# Reshaping a Minibinder for a CbbQ/NirQ/NorQ/GpvN Family Protein

The target was a bacterial protein of the CbbQ/NirQ/NorQ/GpvN family.

Target sequence: MTKEFATAFAQRWVESWNAHDLEKTLSFYSEDFIIETPMALLLYPQSGGTVVGKSEVSKYWAIGLKKNPHLRFELLDVLVGVNSLGIHLFNASSNKKSIELMCFNSDMKVHKSIAIYAE

Starting minibinder: LPYEKFFRSYYGSLSEDELIEEIIDDLETAIEVVEESDGGSEIDIATIELLKERLEYYRELYERRQNQ

The predicted pose of the binder on its target:
């Protein structure tokens, strides 16, 4: 994928999260997508850290928004792969940096993502 | 416990008691969200039961630390 596409995607993704708009955020993803995140090991324990599909992910993400009603991401950088990108993020509400790795399908929907947190 | 190591790093500026309080608050929030969502699917029931077991563990840990 091009850097121009990846940058535009990352900006829209960050904007949807900062608007706290779960419907818009979910629209970037395929119906059966998978997220892998260490946060779900605690907060969604039957997942084992991997949450599958829009129904379960919607509930998991709603936990995050309820915990952080002032959630605000800042986009630090975008890294480009063949059918993947990495979003380097700063979360102003938690003062933490993270990486969101995303893999795209042929419809240009995210079908898998991986959250990686700074220590 | 892999999630404990992660959360200790994630909340690394907090004292031990503050960390436990934050985990309790997070678990209470998670239970509330899942209870309000579908109202009783088998997946939701299992999730709520696991969250409640973890919540009880941390509440008891907090109380023991207050009594020392």
């Amino acid at each position: 994928m091009t850097k121009e596409f990846a940058t535009a995607f990352a900006q829209r993704w960050v904007e949807s999260w900062n608007a706290h708009d779960l419907e818009k955020t979910l629209s970037f993803y395929s119906e059966d997508f998978i997220i892998e995140t260490p946060m779900a090991l605690l907060l969604y324990p039957q997942s084992g850290g991997t949450v599958v599909g829009k129904s379960e992910v919607s509930k998991y993400w709603a936990i995050g928004l309820k915990k952080n009603p002032h959630l605000r991401f800042e986009l630090l950088d975008v890294l480009v792969g063949v059918n993947s990108l990495g979003i380097h993020l700063f979360n102003a509400s938690s003062n933490k940096k993270s990486i969101e790795l995303m893999c795209f399908n042929s419809d240009m929907k995210v079908h898998k993502s991986i959250a990686i947190y700074a220590e | 416990l892999p999630y404990e190591k992660f959360f200790r790093s994630y909340y690394g500026s907090l004292s031990e008691d503050e960390l436990i309080e934050e985990i309790i608050d997070d678990l209470e929030t998670a239970i509330e969200v899942v209870e309000e969502s579908d109202g009783g699917s088998e997946i939701d029931i299992a999730t709520i039961e696991l969250l409640k077991e973890r919540l009880e563990y941390y509440r008891e840990l907090y109380e023991r630390r207050q009594n020392q």

Every structure and outcome here came from computational prediction of the interface, with nothing measured at the bench.

## Helices 2 and 3 and the target's lysines

The first candidate carried D44M, in binder helix 3, and was predicted to destabilize the complex severely. Asp44 had formed a salt bridge with target Lys59 while sitting near the like charge of target Glu56. Methionine removed that repulsion and still touched the lysine, but could not pair with its charge. The salt bridge was probably worth more than the repulsion cost.

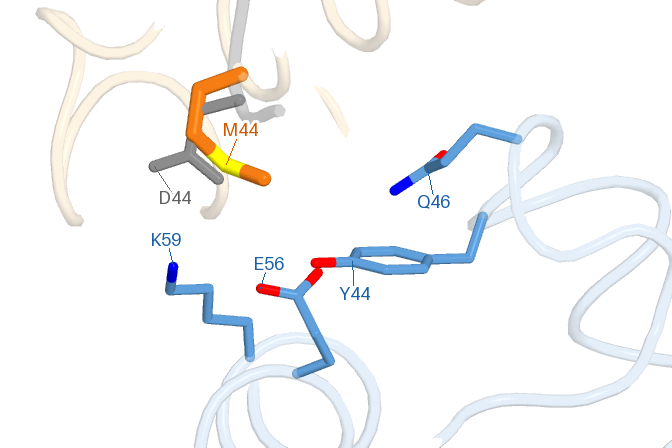
D44M beside target Tyr44, Gln46, Glu56 and Lys59, with the old side chain gray, the new one orange and target residues blue. Here and below, any dashes link polar atoms that lie close in one sampled model; the description keeps to bonds found in a majority of the models.

With the starting sequence still the working design, S9V/T29W/L51M came out far less likely to bind, by the model. In helix 1, Val9 settled against target Glu119. In helix 2, Trp29 kept target Lys66 but lost Lys67, and in helix 3, Met51 traded target Leu43 for Tyr44. Because the replacements came together, none could be blamed alone.

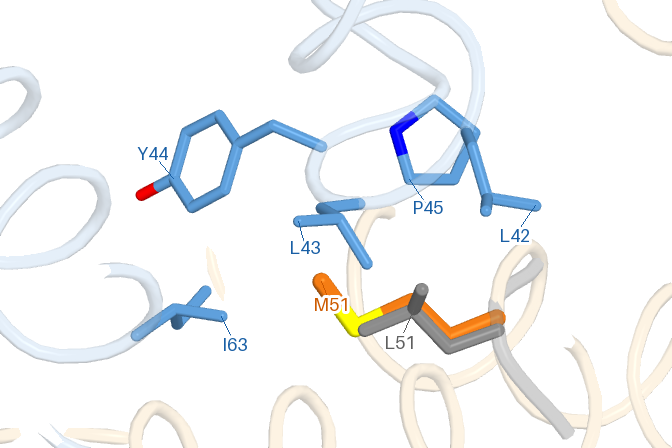
L51M among target Leu42, Leu43, Tyr44, Pro45 and Ile63.

Next came V33I in helix 2, predicted to destabilize the complex strongly. Isoleucine met target Ala62, Ile63 and Lys66, just as valine had. Binder Glu32 stopped resting against target Lys66, while binder Glu22 and Asp25 gained salt bridges to target Lys67. These contacts did not explain so large a loss.

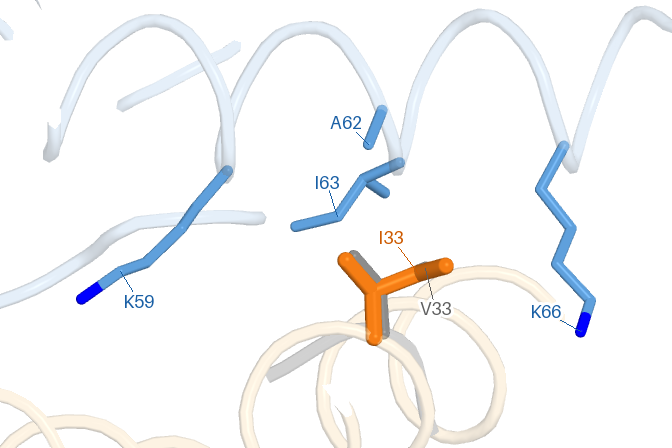
V33I facing target Lys59, Ala62, Ile63 and Lys66.

L50S, in helix 3, made binding less likely by the model. Leucine had covered target Pro45 and Gln46, whereas serine only grazed Gln46. Farther off, binder Tyr3 and Ile23 lost target Leu42, though binder Tyr11 gained it. Uncovering the nonpolar proline ring was a plausible cost.

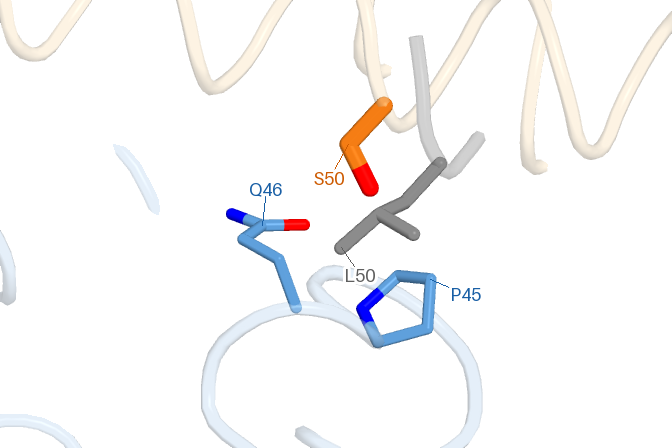
L50S next to target Pro45 and Gln46.

## Around target Tyr44 and Gln46

The candidate Y3H/I43F/L51S was predicted to stabilize the complex, and it became the working design. In helix 1, His3 kept tyrosine's contacts with target Leu41 and Leu42. Early in helix 3, where Ile43 had hardly reached the target, Phe43 lay against target Tyr44, Gln46 and Ser47. Ser51 gave up leucine's hold on target Leu43 and Pro45.

Elsewhere, binder Tyr11 gained a hydrogen bond to target Lys67, and binder Asp26 met target Leu42 and Leu43. The broad phenyl ring was an attractive explanation, but this candidate did not isolate it.

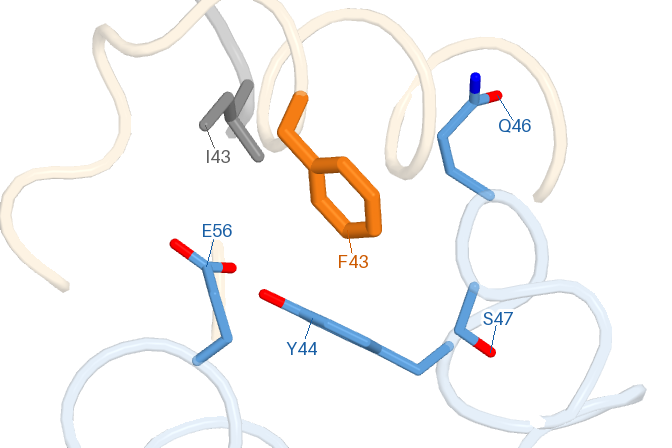
I43F with target Tyr44, Gln46, Ser47 and Glu56.

On that background, V34M in helix 2 was less likely to bind, by the model. Methionine kept valine's contact with target Tyr44 and added Ile63. However, binder Asp44 lost its hydrogen bond to target Tyr44, and binder Phe43 lost target Ser47. The longer side chain may have gained its reach by disturbing its neighbors.

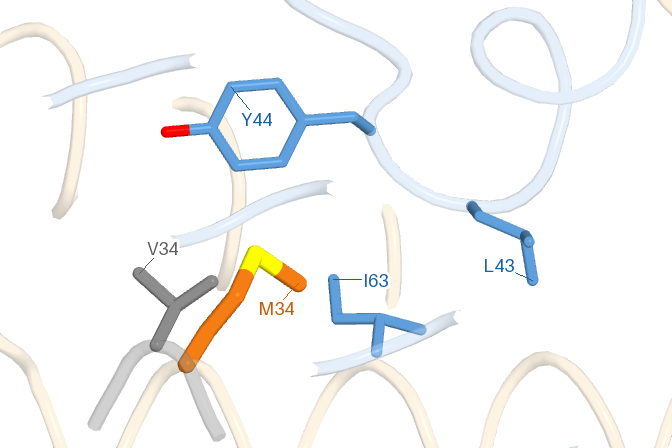
V34M near target Leu43, Tyr44 and Ile63.

For I23T/E32Y/D44I, the prediction was a greatly destabilized complex. The model could not place this binder reliably, so only the old contacts offered clues. In helix 2, Ile23 had touched target Leu42 and Glu32 had paired with target Lys66, while Asp44 in helix 3 had paired with target Lys59. Stripping acids from a face opposite lysines probably hurt, although the individual effects stayed unresolved.

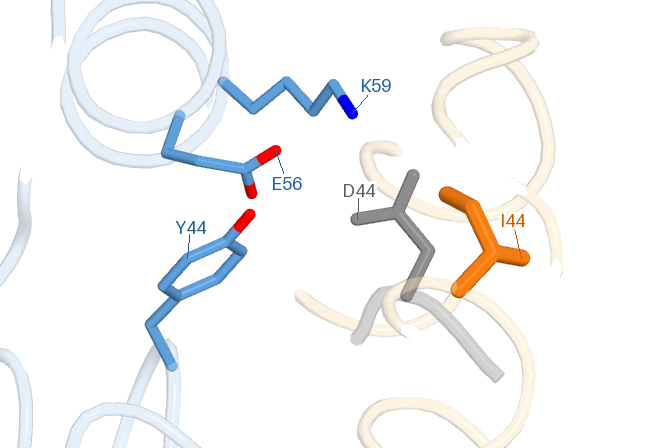
D44I laid onto the earlier design's pose, with target Tyr44, Glu56 and Lys59.

## The binder's amino end and helix 3

P2N, in the loop before helix 1, left the binder far less likely to bind, by the model. Both residues merely brushed target Leu41, so the local contacts gave no explanation. Yet hydrogen bonds from binder Tyr11, Asp44 and Thr47 to the target disappeared. Proline restricts the backbone, and releasing that restraint might have shifted the fit.

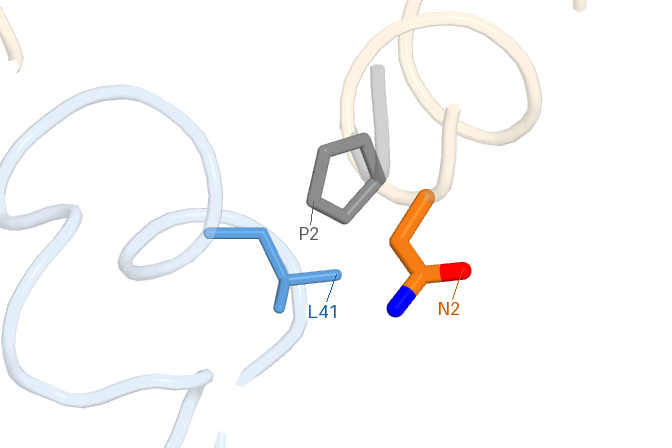
P2N beside target Leu41.

The replacements V33Q/A46N/T47Y were predicted to destabilize the complex sharply, and no dependable bound arrangement emerged. Binder Val33 had sat against target Ala62, Ile63 and Lys66. In helix 3, Ala46 and Thr47 had both touched target Gln46, with the threonine hydrogen bonding to its backbone. Added polarity at position 33 or crowding along helix 3 could have been responsible.

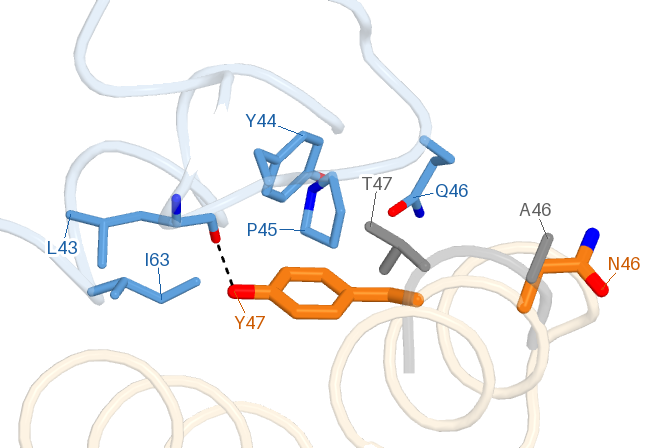
T47Y and A46N with target Leu43, Tyr44, Pro45, Gln46 and Ile63.

With F7I, in helix 1, binding became much less likely by the model. Phenylalanine had spanned target Met39 and Leu42, and isoleucine retained only Leu42. Binder Leu27 also lost that leucine, and binder Tyr11 lost its hydrogen bond to target Lys67. A side chain branching so near the backbone may have fitted poorly and unsettled its surroundings.

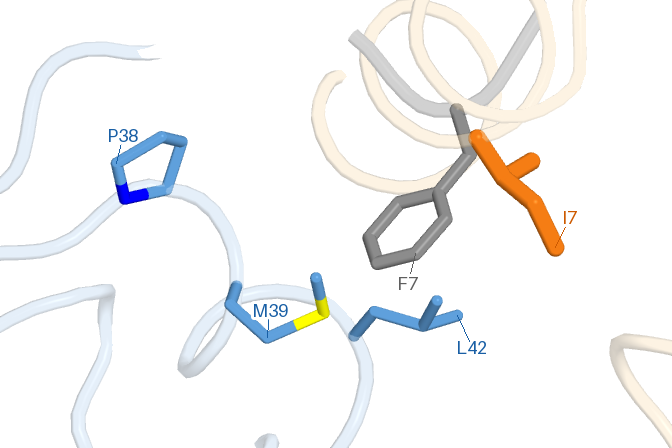
F7I facing target Pro38, Met39 and Leu42.

Back in helix 3, F43G was predicted to destabilize the complex. Glycine gave up the ring's contacts with target Tyr44 and Ser47 and scarcely reached Gln46, while binder Asp44 and Thr47 lost their hydrogen bonds to the target. This supported a role for the ring, although glycine's tendency to loosen helices could also have contributed.

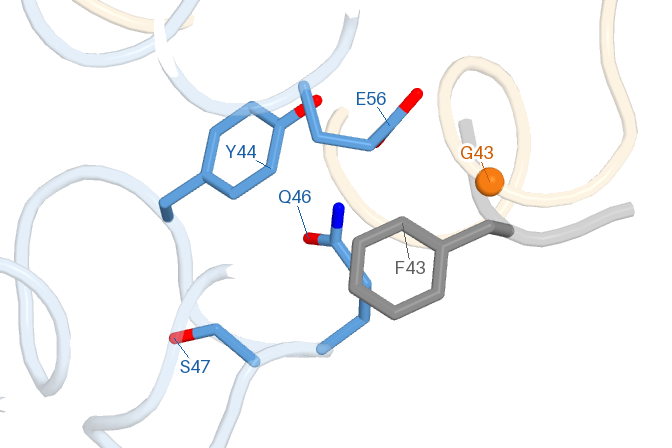
F43G near target Tyr44, Gln46, Ser47 and Glu56.

## The target helix from Lys59 to Lys67

V34L/G39D/T47S was more likely to bind, by the model, and all three replacements entered the working design. Binder Leu34 kept target Tyr44 and extended to Lys59 and Ile63. In the loop after helix 2, Asp39 formed a salt bridge with target Lys59, where glycine had made no lasting contact. Binder Ser47 preserved threonine's contacts, including the hydrogen bond to the target backbone.

Fuller packing and the new charge pair were both plausible contributors. Since methionine at position 34 had also reached target Ile63, that contact alone was apparently not enough.

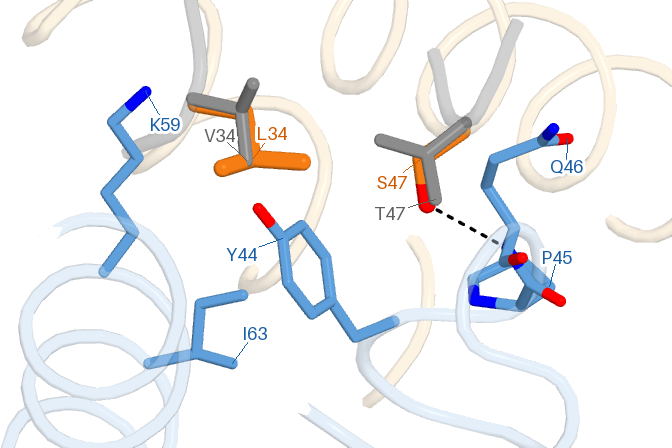
T47S and V34L with target Tyr44, Pro45, Gln46, Lys59 and Ile63.

T29I, in helix 2, left the predicted stability essentially unchanged and was not kept. Isoleucine lay along target Lys66 and Lys67 as threonine had, suggesting that the hydroxyl added little there.

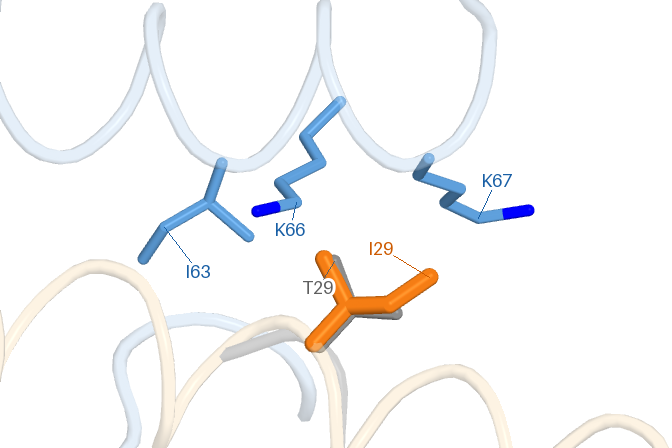
T29I beside target Ile63, Lys66 and Lys67.

## The nonpolar stretch from target Pro38 to Pro45

The candidate F7M was about as likely to bind as the working design, by the model, and Phe7 stayed. Methionine touched target Leu42 but missed Met39, exactly as isoleucine had. Losing Met39 therefore could not by itself explain the isoleucine result. Side-chain shape seemed more important, with flexible methionine perhaps easier to accommodate.

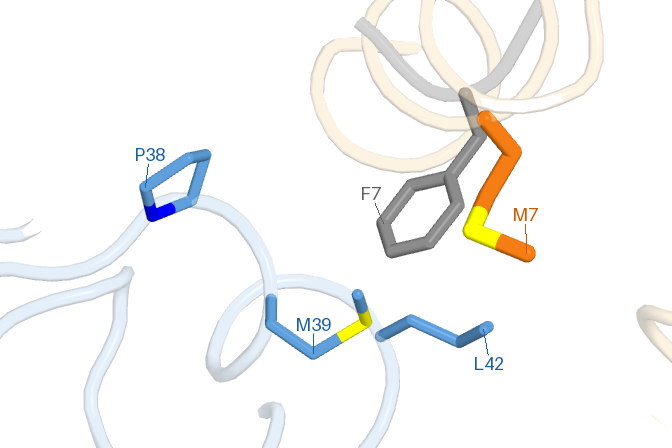
F7M with target Pro38, Met39 and Leu42.

F6M/D26W/F43W was predicted to destabilize the complex heavily. In helix 1, Met6 lost phenylalanine's contact with target Tyr117. In helix 2, Trp26 spread onto target Met39, Ile63 and Gly64 but surrendered aspartate's salt bridge to Lys67. Binder Trp43 met the same residues as Phe43. Wider contact evidently did not ensure a better fit, though no single replacement could be held responsible.

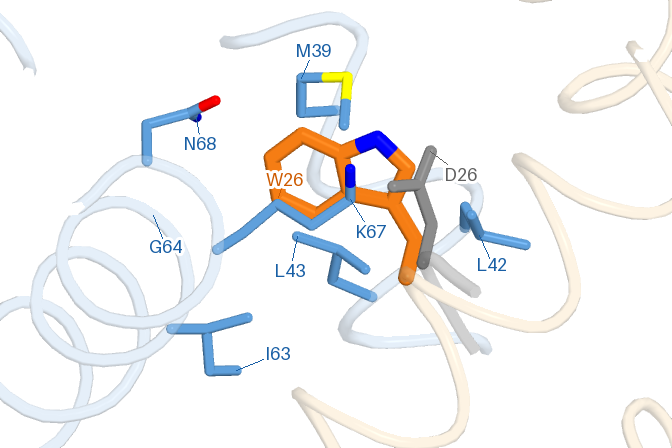
D26W among target Met39, Leu42, Leu43, Ile63, Gly64, Lys67 and Asn68.

Farther along helix 3, R54Y was predicted to stabilize the complex, and it was carried forward. Arginine had donated a hydrogen bond to the backbone of target Leu41, whereas tyrosine rested against target Pro45. Aromatic rings often pair well with proline, and that pairing probably outweighed a hydrogen bond from a long, flexible side chain.

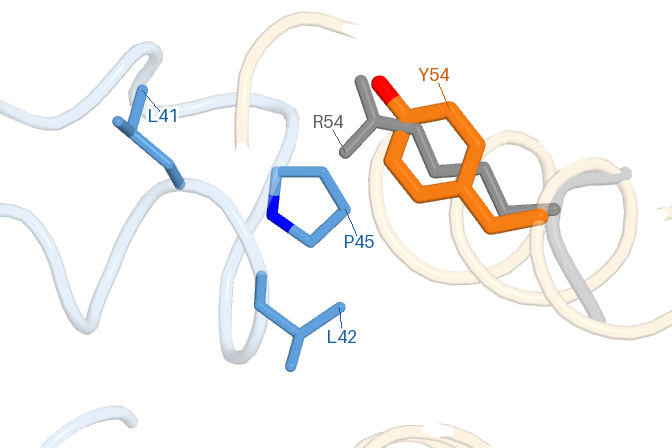
R54Y near target Leu41, Leu42 and Pro45.

## The patches at target Ile63 and Tyr117

V33F made no appreciable difference to predicted stability, so the working design kept valine. The ring retained target Ala62, Ile63 and Lys66 and added Lys59. Because this site accepted phenylalanine, bulk alone could not account for the earlier loss with isoleucine.

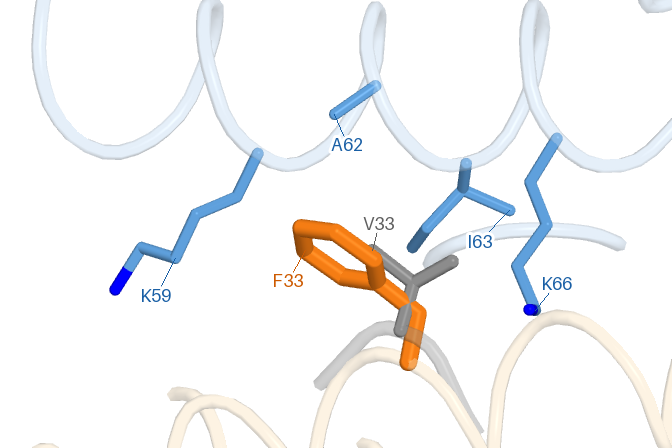
V33F facing target Lys59, Ala62, Ile63 and Lys66.

By the model, Y10L/L34M/Y54V was far less likely to bind. In helix 1, Leu10 still touched target Met39 and Lys96 but lost Tyr117 and the backbone hydrogen bond with Lys96. Binder Met34 kept only target Tyr44, and binder Val54 fell short of target Pro45. Contact thinned on every helix at once, so the cost may have been shared.

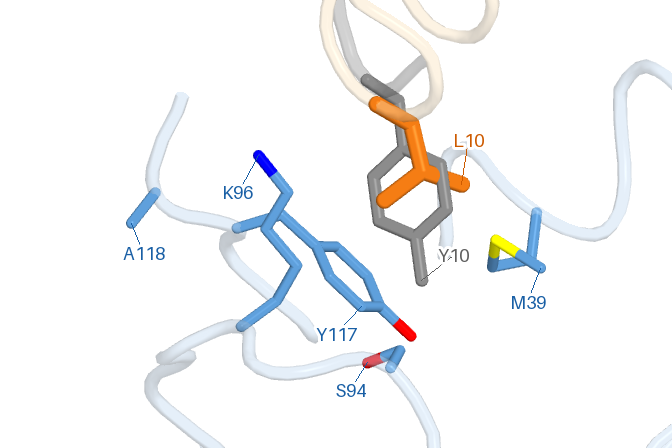
Y10L with target Met39, Ser94, Lys96, Tyr117 and Ala118.

The replacement F6E, in helix 1, was predicted to destabilize the complex greatly. Phenylalanine had nestled among target Pro38, Met39 and Tyr117, while glutamate only skimmed target Leu41. Binder His3, Phe7 and Tyr10 also lost contacts. Burying a charge is costly, which probably kept glutamate out of this largely nonpolar patch.

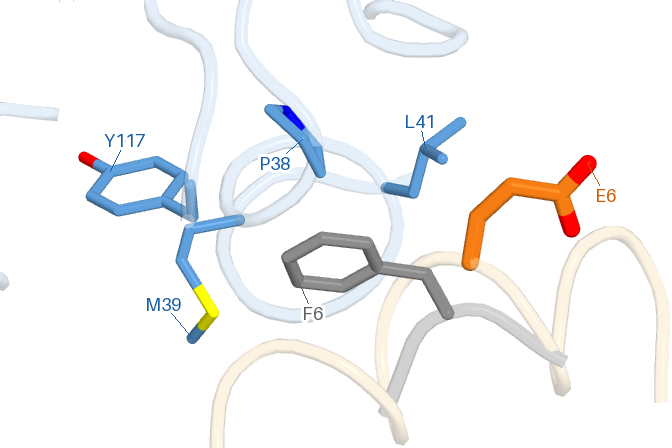
F6E beside target Pro38, Met39, Leu41 and Tyr117.

## The whole interface

The best design combined Y3H/V34L/G39D/I43F/T47S/L51S/R54Y. By the model, it was far more likely to bind than the starting sequence, and its interface was predicted with confidence.

Final sequence: LPHEKFFRSYYGSLSEDELIEEIIDDLETAIEVLEESDDGSEFDIASIELSKEYLEYYRELYERRQNQ

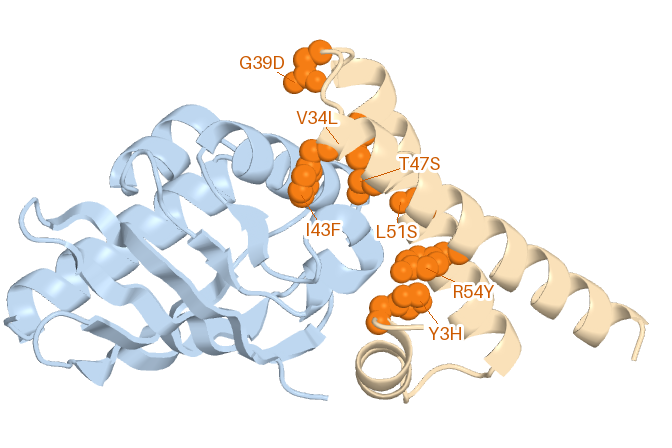
The final complex, with the target pale blue, the binder pale orange and side chains that differ from the start as orange spheres.

So what did this target want? The predictions favored nonpolar cover from target Pro38 to Pro45 and across Tyr117. Binder Phe6 and Tyr10 supplied rings near target Met39 and Tyr117, while position 7 accepted phenylalanine or methionine against target Leu42. Along helix 3, the favored residues were phenylalanine at 43, a small hydroxyl-bearing side chain at 47 for the backbone of target Gln46, and leucine at 50 with tyrosine at 54 over target Pro45.

On the target's lysine-rich helix, the predictions favored a nonpolar center bordered by acids. Valine or phenylalanine at binder position 33 and leucine at 34 covered target Ile63. Binder Asp26 paired with target Lys67, binder Glu32 with target Lys66, and binder Asp39 and Asp44 with target Lys59. Among those acids, only Asp44 was tested alone.

The predictions argued against a negative charge at binder position 6, isoleucine at 7 or 33, methionine at 34, very small residues at 43 or 50, and giving up Asp44 or Pro2. Extra bulk earned no automatic reward: the modelled fit seemed to depend on whether a side chain suited its patch and left its neighbors' interactions in place.